# Mutations in a minibinder designed against DDB1- and CUL4-associated factor 13

Target sequence: MKLRPNAISWNPMEAFSFTCANEDYNLYTFDIRNLSDPRRVYMGHTNAVMDIDYSPTGTEFVSGSYDRSVRIFPVEAYRSRFGSV

Starting binder sequence: DRESRSRIVLDVDLGDERLEIVLTIHRHDGDHTHIDFDPRDLDGDAPDDEPDRFFLKIIKAFARYLARERDGALDERALAEAAFARTVEALAAS

The predicted pose of the binder on its target:
């Protein structure tokens, strides 16, 4: 697991899933049952990510960054059918 | 690959200072939406090491309120305006 994220938020609809806002400009979703590798990497920010919150339905999250932007990431964009289990 | 933009000019009255913040909403087909903040009148009041600790408070609060309002296919402009109004209220109360 990448250590020392600036913020984390838990998926309100998937209790084992959380997403980290990280200094390396990326966000990483982990499953707490397997912390060795992230399930998903979210890219786009051009500076450290400072904050993250999930939408109430758990289908999106919003991140804020030193790059003076806020980004709205769909959790399951481009996911195959099996990926939604 | 298609992209669209919307711009919102927001006036913020901080008591002893007034500034404009331009929000640019970038929507990209098949990718995430992002919102850029451009403080038009933030004229060097920020600390040297980063443009503004105050501005980062705005961005963090805005992200939190936007996430809470994201619950469907609502108009992204209206959502951004509502989240910003809540952000200004929260900062004005502090």
């Amino acid at each position: 697991m990448k250590l020392r994220p600036n913020a984390i938020s838990w998926n309100p609809m998937e209790a084992f899933s959380f997403t980290c806002a990280n200094e390396d400009y990326n966000l990483y979703t982990f499953d707490i049952r397997n912390l060795s590798d992230p399930r998903r990497v979210y890219m786009g920010h051009t500076n450290a990510v400072m904050d993250i919150d999930y939408s109430p339905t758990g289908t999106e999250f919003v991140s804020g960054s030193y790059d003076r932007s806020v980004r709205i990431f769909p959790v399951e964009a481009y996911r195959s059918r099996f990926g939604s289990v | 690959d298609r992209e669209s933009r919307s711009r919102i000019v927001l006036d913020v009255d901080l008591g002893d200072e007034r500034l404009e913040i331009v929000l640019t909403i970038h929507r990209h087909d098949g990718d995430h939406t992002h919102i850029d903040f451009d403080p038009r009148d933030l004229d060097g009041d920020a600390p040297d090491d980063e443009p503004d600790r105050f501005f980062l408070k705005i961005i963090k609060a805005f992200a939190r309120y936007l996430a809470r309002e994201r619950d469907g296919a609502l108009d992204e402009r209206a959502l951004a305006e509502a989240a910003f109004a809540r952000t200004v209220e929260a900062l004005a109360a502090s």

The target was a bilaterian sequence, possibly a single domain, identified as DDB1- and CUL4-associated factor 13 by orthology to the human protein. The site was mostly β-sheet. The third strand of the 94-residue binder paired with target R68–I72 through the backbones of binder T33, I35 and F37. The binder's helix lay across hydrophobic target V62, V70 and I72, flanked by acidic target D51, D53 and E60 and basic target R68 and R71.

All structures were modelled, and binding effects were predicted from those models rather than measured. Each mutant was made from, and compared with, the best design so far.

## L66R, A67S and R68W

The computed result for L66R, A67S and R68W together was much weaker binding. Binder L66 had packed against target V62 and I72, and binder A67 against target D53 and V62, whereas binder R68 had only grazed target P56. The mutant could not be placed reliably on the target. A charge at position 66 plausibly suited the hydrophobic patch poorly, but the mutations were not separated.

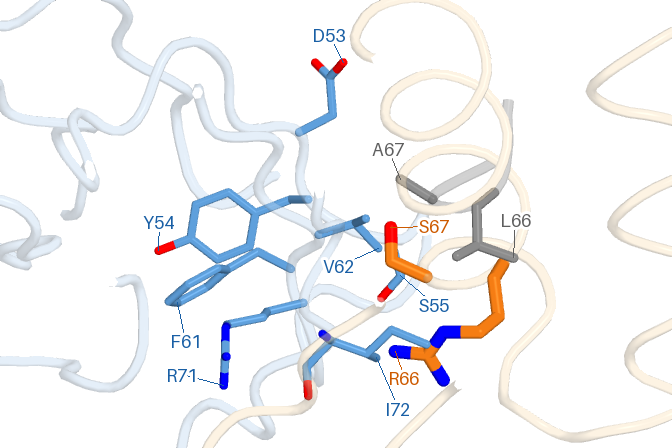
A67S and L66R, overlaid on the earlier design's pose near target D53, V62 and I72, with old side chains gray, new ones orange and target residues blue. Each close-up shows one of several predicted models, with close polar atoms joined by dashes; the description keeps to bonds found in a majority of the models.

## F37V

F37V probably left the binder holding the target more tightly. Valine, which favors strands, kept the backbone hydrogen bond to target R68 but gave up the phenylalanine's packing against target R68 and V70. Binder I35 now reached target V70 and binder I59 reached target M50, although binder R64 lost its salt bridge to target D51. The smaller residue may have let its neighbors settle closer. F37V was carried forward.

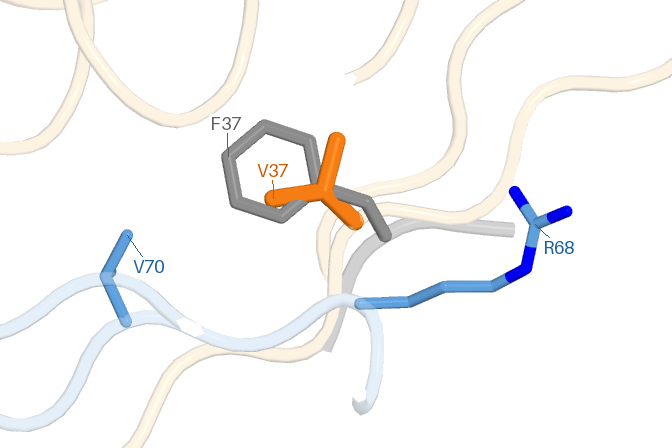
F37V beside target R68 and V70.

## H34E

With H34E, the predicted affinity fell. The histidine had rested against target R71, and glutamate kept that contact while adding a salt bridge. Elsewhere, binder I59 lost target M50. The new charge pair evidently did not ensure a gain, perhaps because exposed salt bridges compete with water.

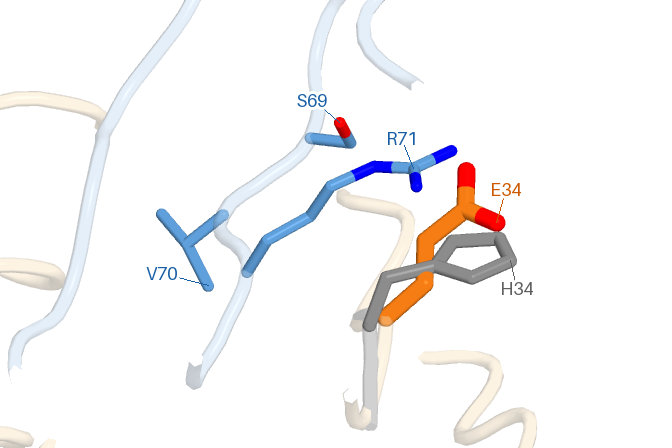
H34E beside target S69, V70 and R71.

## H32R, H34E and F54L

Introducing H32R, H34E and F54L gave much looser predicted binding. Binder H32 had hydrogen-bonded to target R71 and packed against it and target F73. Neither R32 nor E34 kept a stable contact, and binder position 54 had none before or after. The backbone bond from binder V37 to target R68 also disappeared. Repulsion between binder R32 and target R71 may have helped loosen the strand.

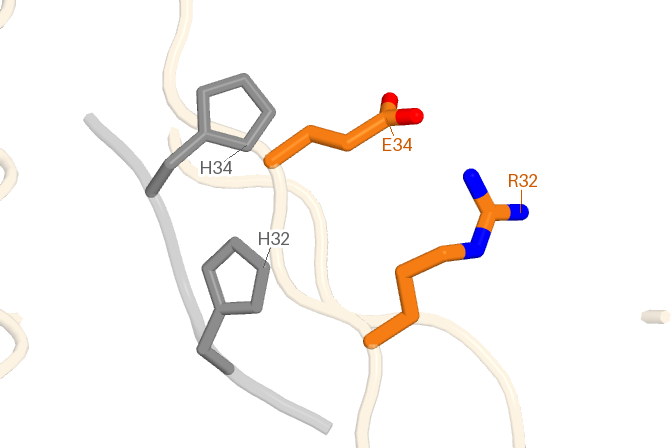
H32R and H34E, with the earlier binder overlaid on the mutant's pose and no target residues drawn.

## H32R, H34E and A63V

With H32R, H34E and A63V introduced, the modelled affinity dropped. Binder positions 32 and 34 again lost contact. In the helix, binder A63 had only skimmed the sheet, whereas valine packed against target I52, D53, V62 and V70. The binder shifted, however, and its T33 and I35 lost their backbone bonds to target I72 and V70. The added packing apparently did not make up for the disrupted strand pairing.

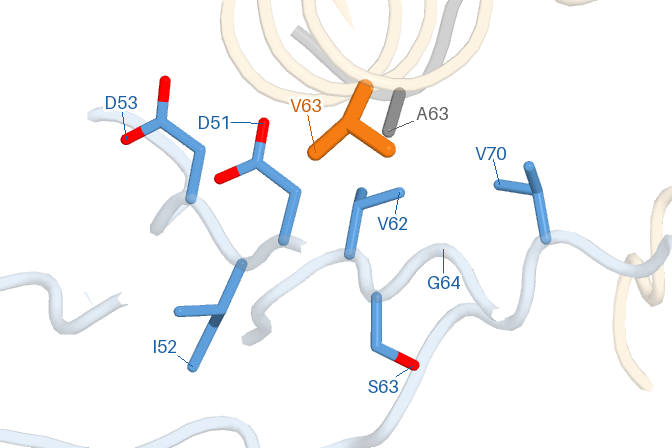
A63V among target I52, D53, V62 and V70.

## I35F, A63P and A67N

The I35F, A63P and A67N mutant was predicted to engage the target far less strongly than the best design so far. Binder F35 retained the contacts with target V70 and added target I72, while binder P63 packed against target V62. Binder N67 exchanged alanine's packing for hydrogen bonds to target D53 and Y54 and contact with target S55. Meanwhile, binder H32, T33 and K60 lost packing. Proline may have distorted the helix, although its effect was not isolated.

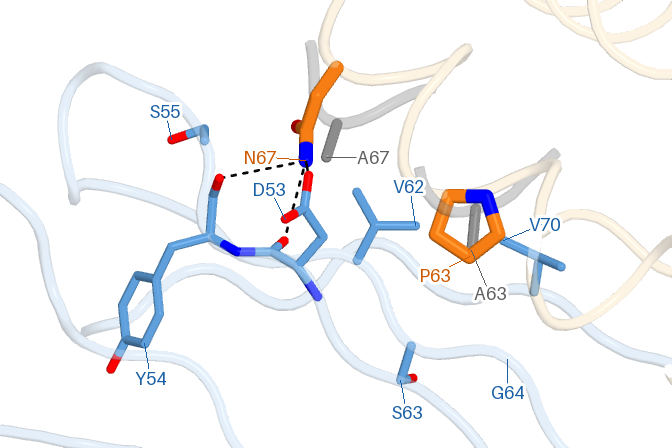
A67N and A63P near target D53, Y54, S55 and V62.

## K60R

Computed binding was essentially unaltered by K60R. Arginine packed against target M50 and D51 as lysine had, and added a hydrogen bond to the backbone of target M50. Either long, basic side chain seemed to suit this spot. Lysine was retained.

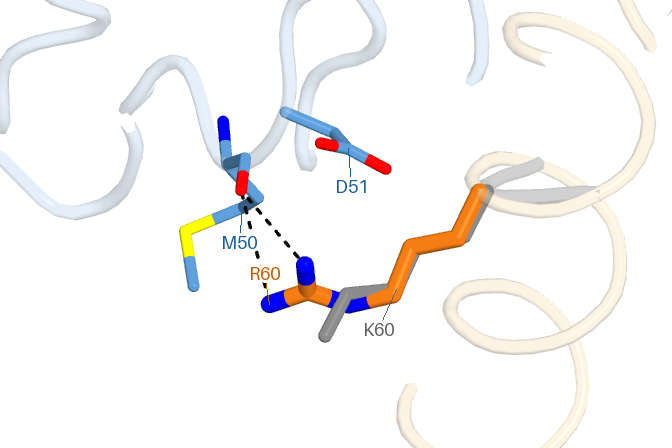
K60R beside target M50 and D51.

## L56H, A63L and R64L

L56H, A63L and R64L probably left the binder holding the target far less tightly. Binder L56 had lain against target M50 and Y66, binder A63 just above the sheet, and binder R64 against target D53. No reliable pose emerged for the mutant. Leucine may have crowded position 63, and R64L removed a positive charge near target aspartates, but neither explanation was tested alone.

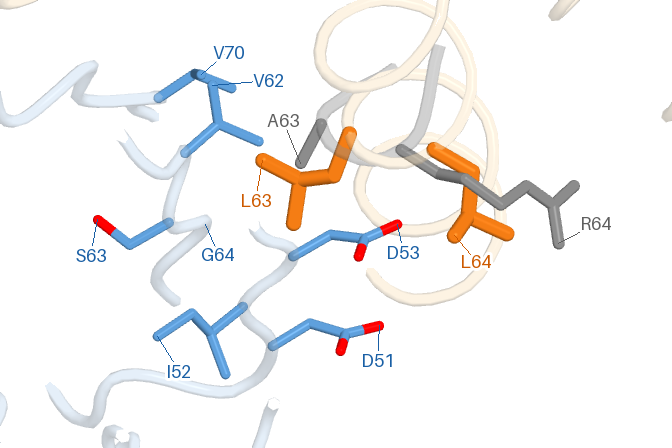
A63L and R64L near target D51, D53, V62 and V70.

## T33V, P51M and L56D

With T33V, P51M and L56D, the predicted affinity rose. Binder V33 kept the backbone bond and packing with target I72, presenting a methyl group in place of a hydroxyl to that hydrophobic neighbor. Binder P51 had by then no stable contact, and methionine only brushed target R68. Binder D56 touched target M50 and Y66, as leucine had.

The clearer changes lay nearby: binder D52 formed a salt bridge with target R68, and binder I59 gained target S69 and V70. This suggested a better-seated helix, though no single mutation could be credited. All three were carried forward.

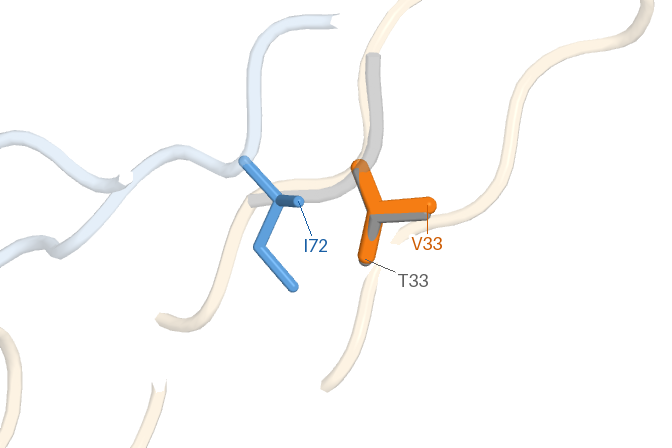
T33V beside target I72.

## D29A, K60R and R64K

Introducing D29A, K60R and R64K left predicted binding about steady. Binder loop position 29 made no stable contact in either form. Binder R60 bonded to the backbone of target M50 and formed a salt bridge with target D51, while binder K64 largely withdrew from target D53. The changes may have been small or offsetting, and none was kept.

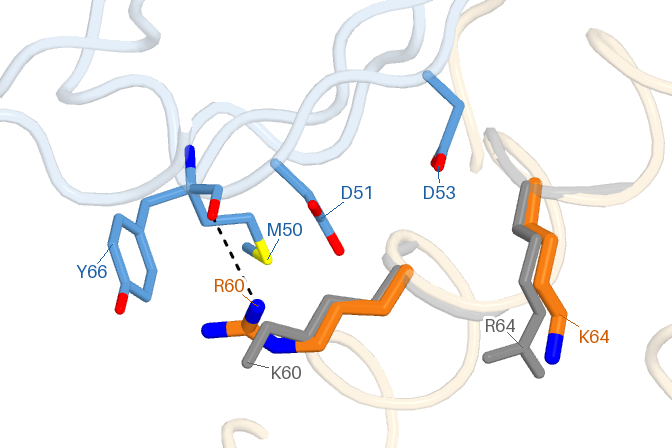
K60R and R64K near target M50, D51, D53 and Y66.

## E20R, D31G and A63V

With E20R, D31G and A63V introduced, the computed affinity fell. Binder position 20, in the second strand, stayed out of contact, and binder loop position 31 only grazed the target in either form. Binder V63 packed against target I52, V62 and V70, but binder D56 lost target M50 and Y66, and binder I59 lost target R68. The bulkier residue may have levered that part of the helix away, though the other mutations could have contributed.

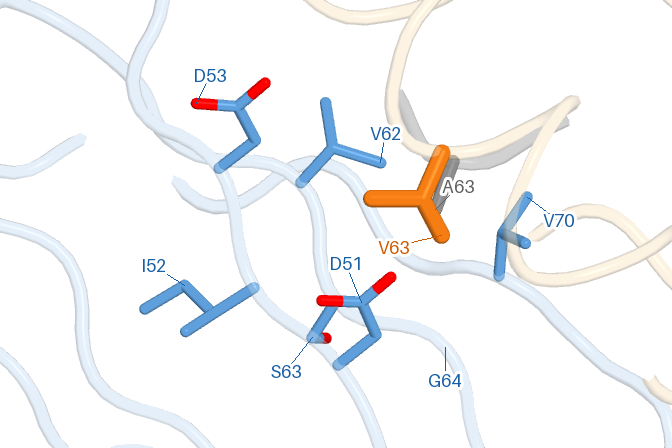
A63V among target I52, V62 and V70.

## F55G

The F55G mutant engaged the target less strongly, by prediction, than the best design so far. The ring of binder F55 had lain against target R68, which glycine scarcely reached. Farther away, binder D71 lost its hydrogen bond to the backbone of target T57 but also escaped the like charge of target E60. Lost packing and glycine's poor helix propensity were both plausible causes.

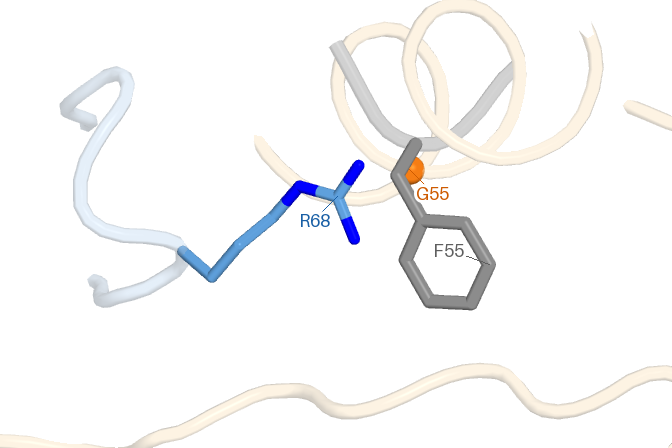
F55G beside target R68.

## H32L, D52E and L66I

The computed result for H32L, D52E and L66I was much weaker binding. Binder L32 touched target I72 in place of the histidine's partners, target R71 and F73. Binder E52 lost the salt bridge to target R68 despite keeping its charge, and binder I66 retained target V62 but not I72. A new salt bridge between binder R68 and target D53 accompanied these losses. Even conservative replacements seemed able to disturb the fit, although their individual shares were unknown.

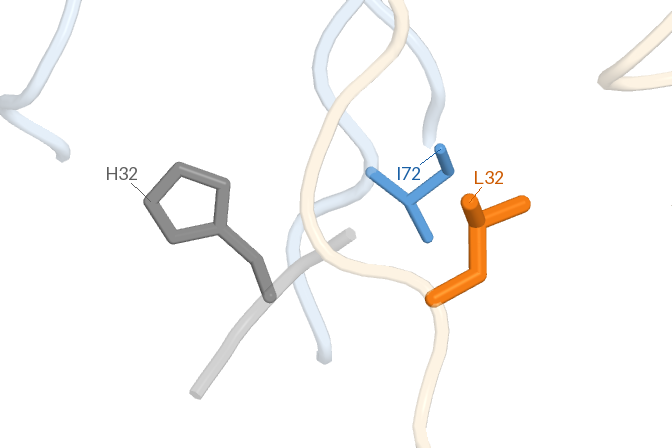
H32L near target I72, with the earlier binder overlaid on the mutant's pose.

## K60R with T33V, P51M and L56D present

In this background, K60R probably left the binder holding the target about as tightly. Arginine again hydrogen-bonded to the backbone of target M50 and packed against that residue, but lost lysine's contact with target D51. The extra bond brought no evident benefit, and lysine stayed.

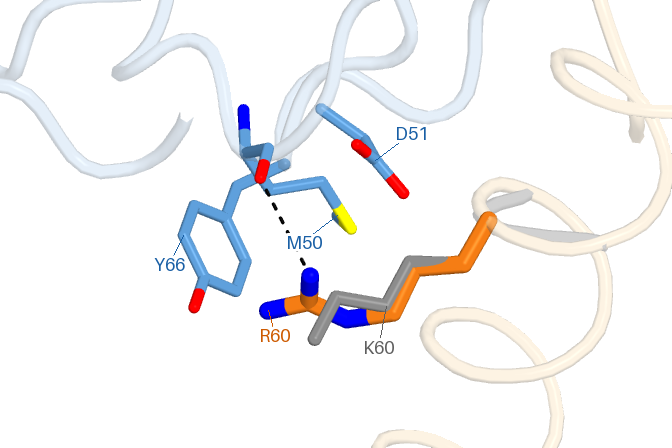
K60R near target M50, D51 and Y66.

## D52Y

With D52Y, the predicted affinity declined. Tyrosine packed against target R68 but could not replace the aspartate's salt bridge, and binder I59 lost target V70. Together with the loss of that bridge in the mutant containing D52E, this suggested that both charge and length mattered here.

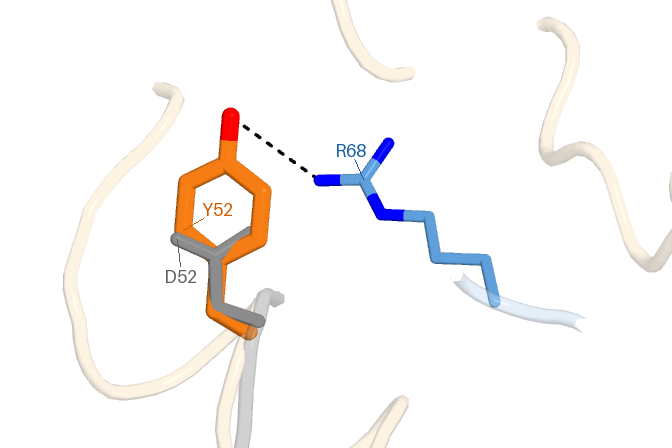
D52Y beside target R68.

## I59M

Introducing I59M gave looser modelled binding. Binder I59 had nestled among target M50, G64, R68, S69 and V70, whereas methionine held only target R68 and S69. The salt bridge of binder D52 and the packing of binder D56 also vanished. The compact, branched isoleucine seemed to seat this part of the helix better than a flexible chain did.

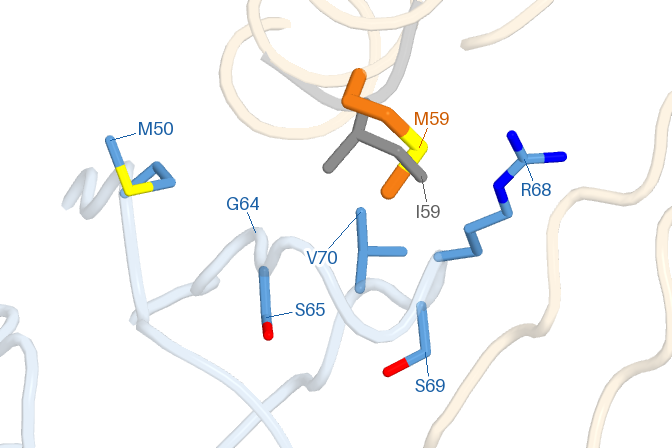
I59M among target M50, G64, R68, S69 and V70.

## F55W

With F55W introduced, the predicted affinity fell. Tryptophan still packed against target R68, but binder D56 lost target Y66, and binder I59 lost target S69 and V70. The larger ring may have displaced the helix. Since glycine had also fared worse, phenylalanine appeared to be a suitable size.

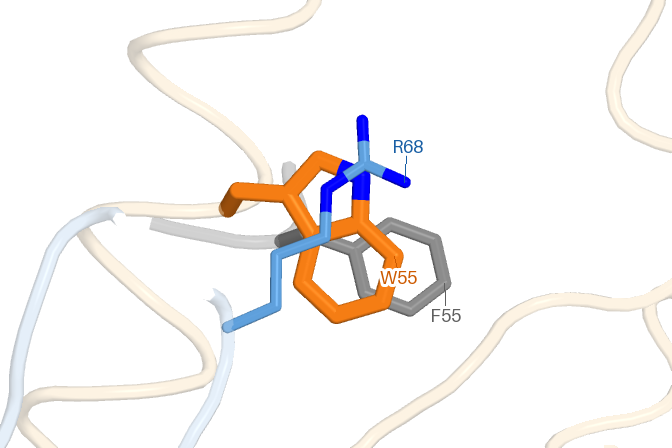
F55W beside target R68.

## V33W, I35W and D52S

The V33W, I35W and D52S mutant was predicted to engage the target far less strongly than the best design so far. Binder V33 and I35 had paired with and packed against target I72 and V70, while binder D52 had held target R68. The mutant had no dependable pose. The tryptophans may have obstructed strand pairing, and serine removed the charge needed for the salt bridge.

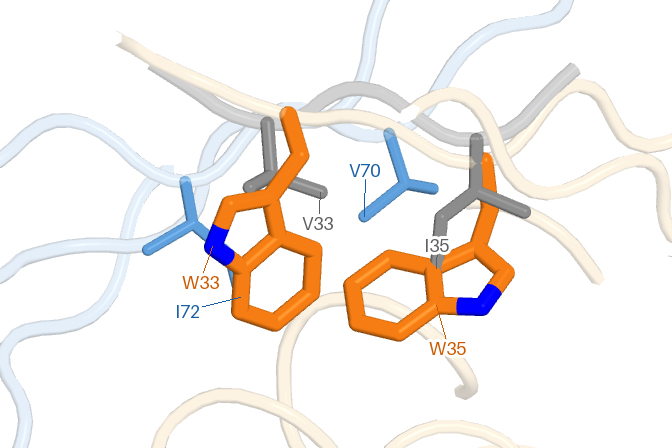
I35W and V33W near target V70 and I72.

## The final design and the target's preferences

The best design overall carried T33V, F37V, P51M and L56D. It had a confidently modelled interface and was predicted to bind much more strongly than the starting binder.

Final binder sequence: DRESRSRIVLDVDLGDERLEIVLTIHRHDGDHVHIDVDPRDLDGDAPDDEMDRFFDKIIKAFARYLARERDGALDERALAEAAFARTVEALAAS

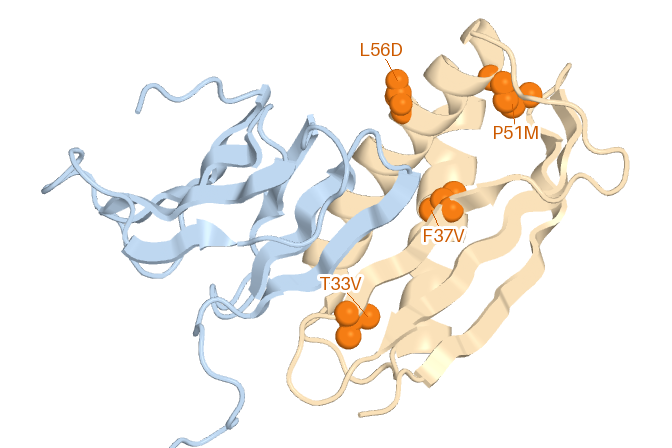
The final complex, with the target pale blue, the binder pale orange and side chains that differ from the start shown as orange spheres.

The predictions favored a binder strand paired with target R68–I72, with compact, branched side chains at binder positions 33, 35 and 37. They also favored keeping binder H32 and H34 beside target R71.

On the helix, the preferred arrangement had a short acidic residue at binder position 52 and phenylalanine at 55, both meeting target R68, and isoleucine at 59 between target M50 and V70. Binder F62 and L66 covered the hydrophobic patch of target V62, V70 and I72, and binder R70 paired with target E60. Binder position 60 accepted lysine or arginine. Alanine appeared suitable at binder positions 63 and 67, although alternatives there were tried only in combination.

The predictions argued against bulky aromatics on the pairing strand, a smaller or larger residue at binder position 55, and added local contacts that came at the expense of strand pairing or the packing of binder I59.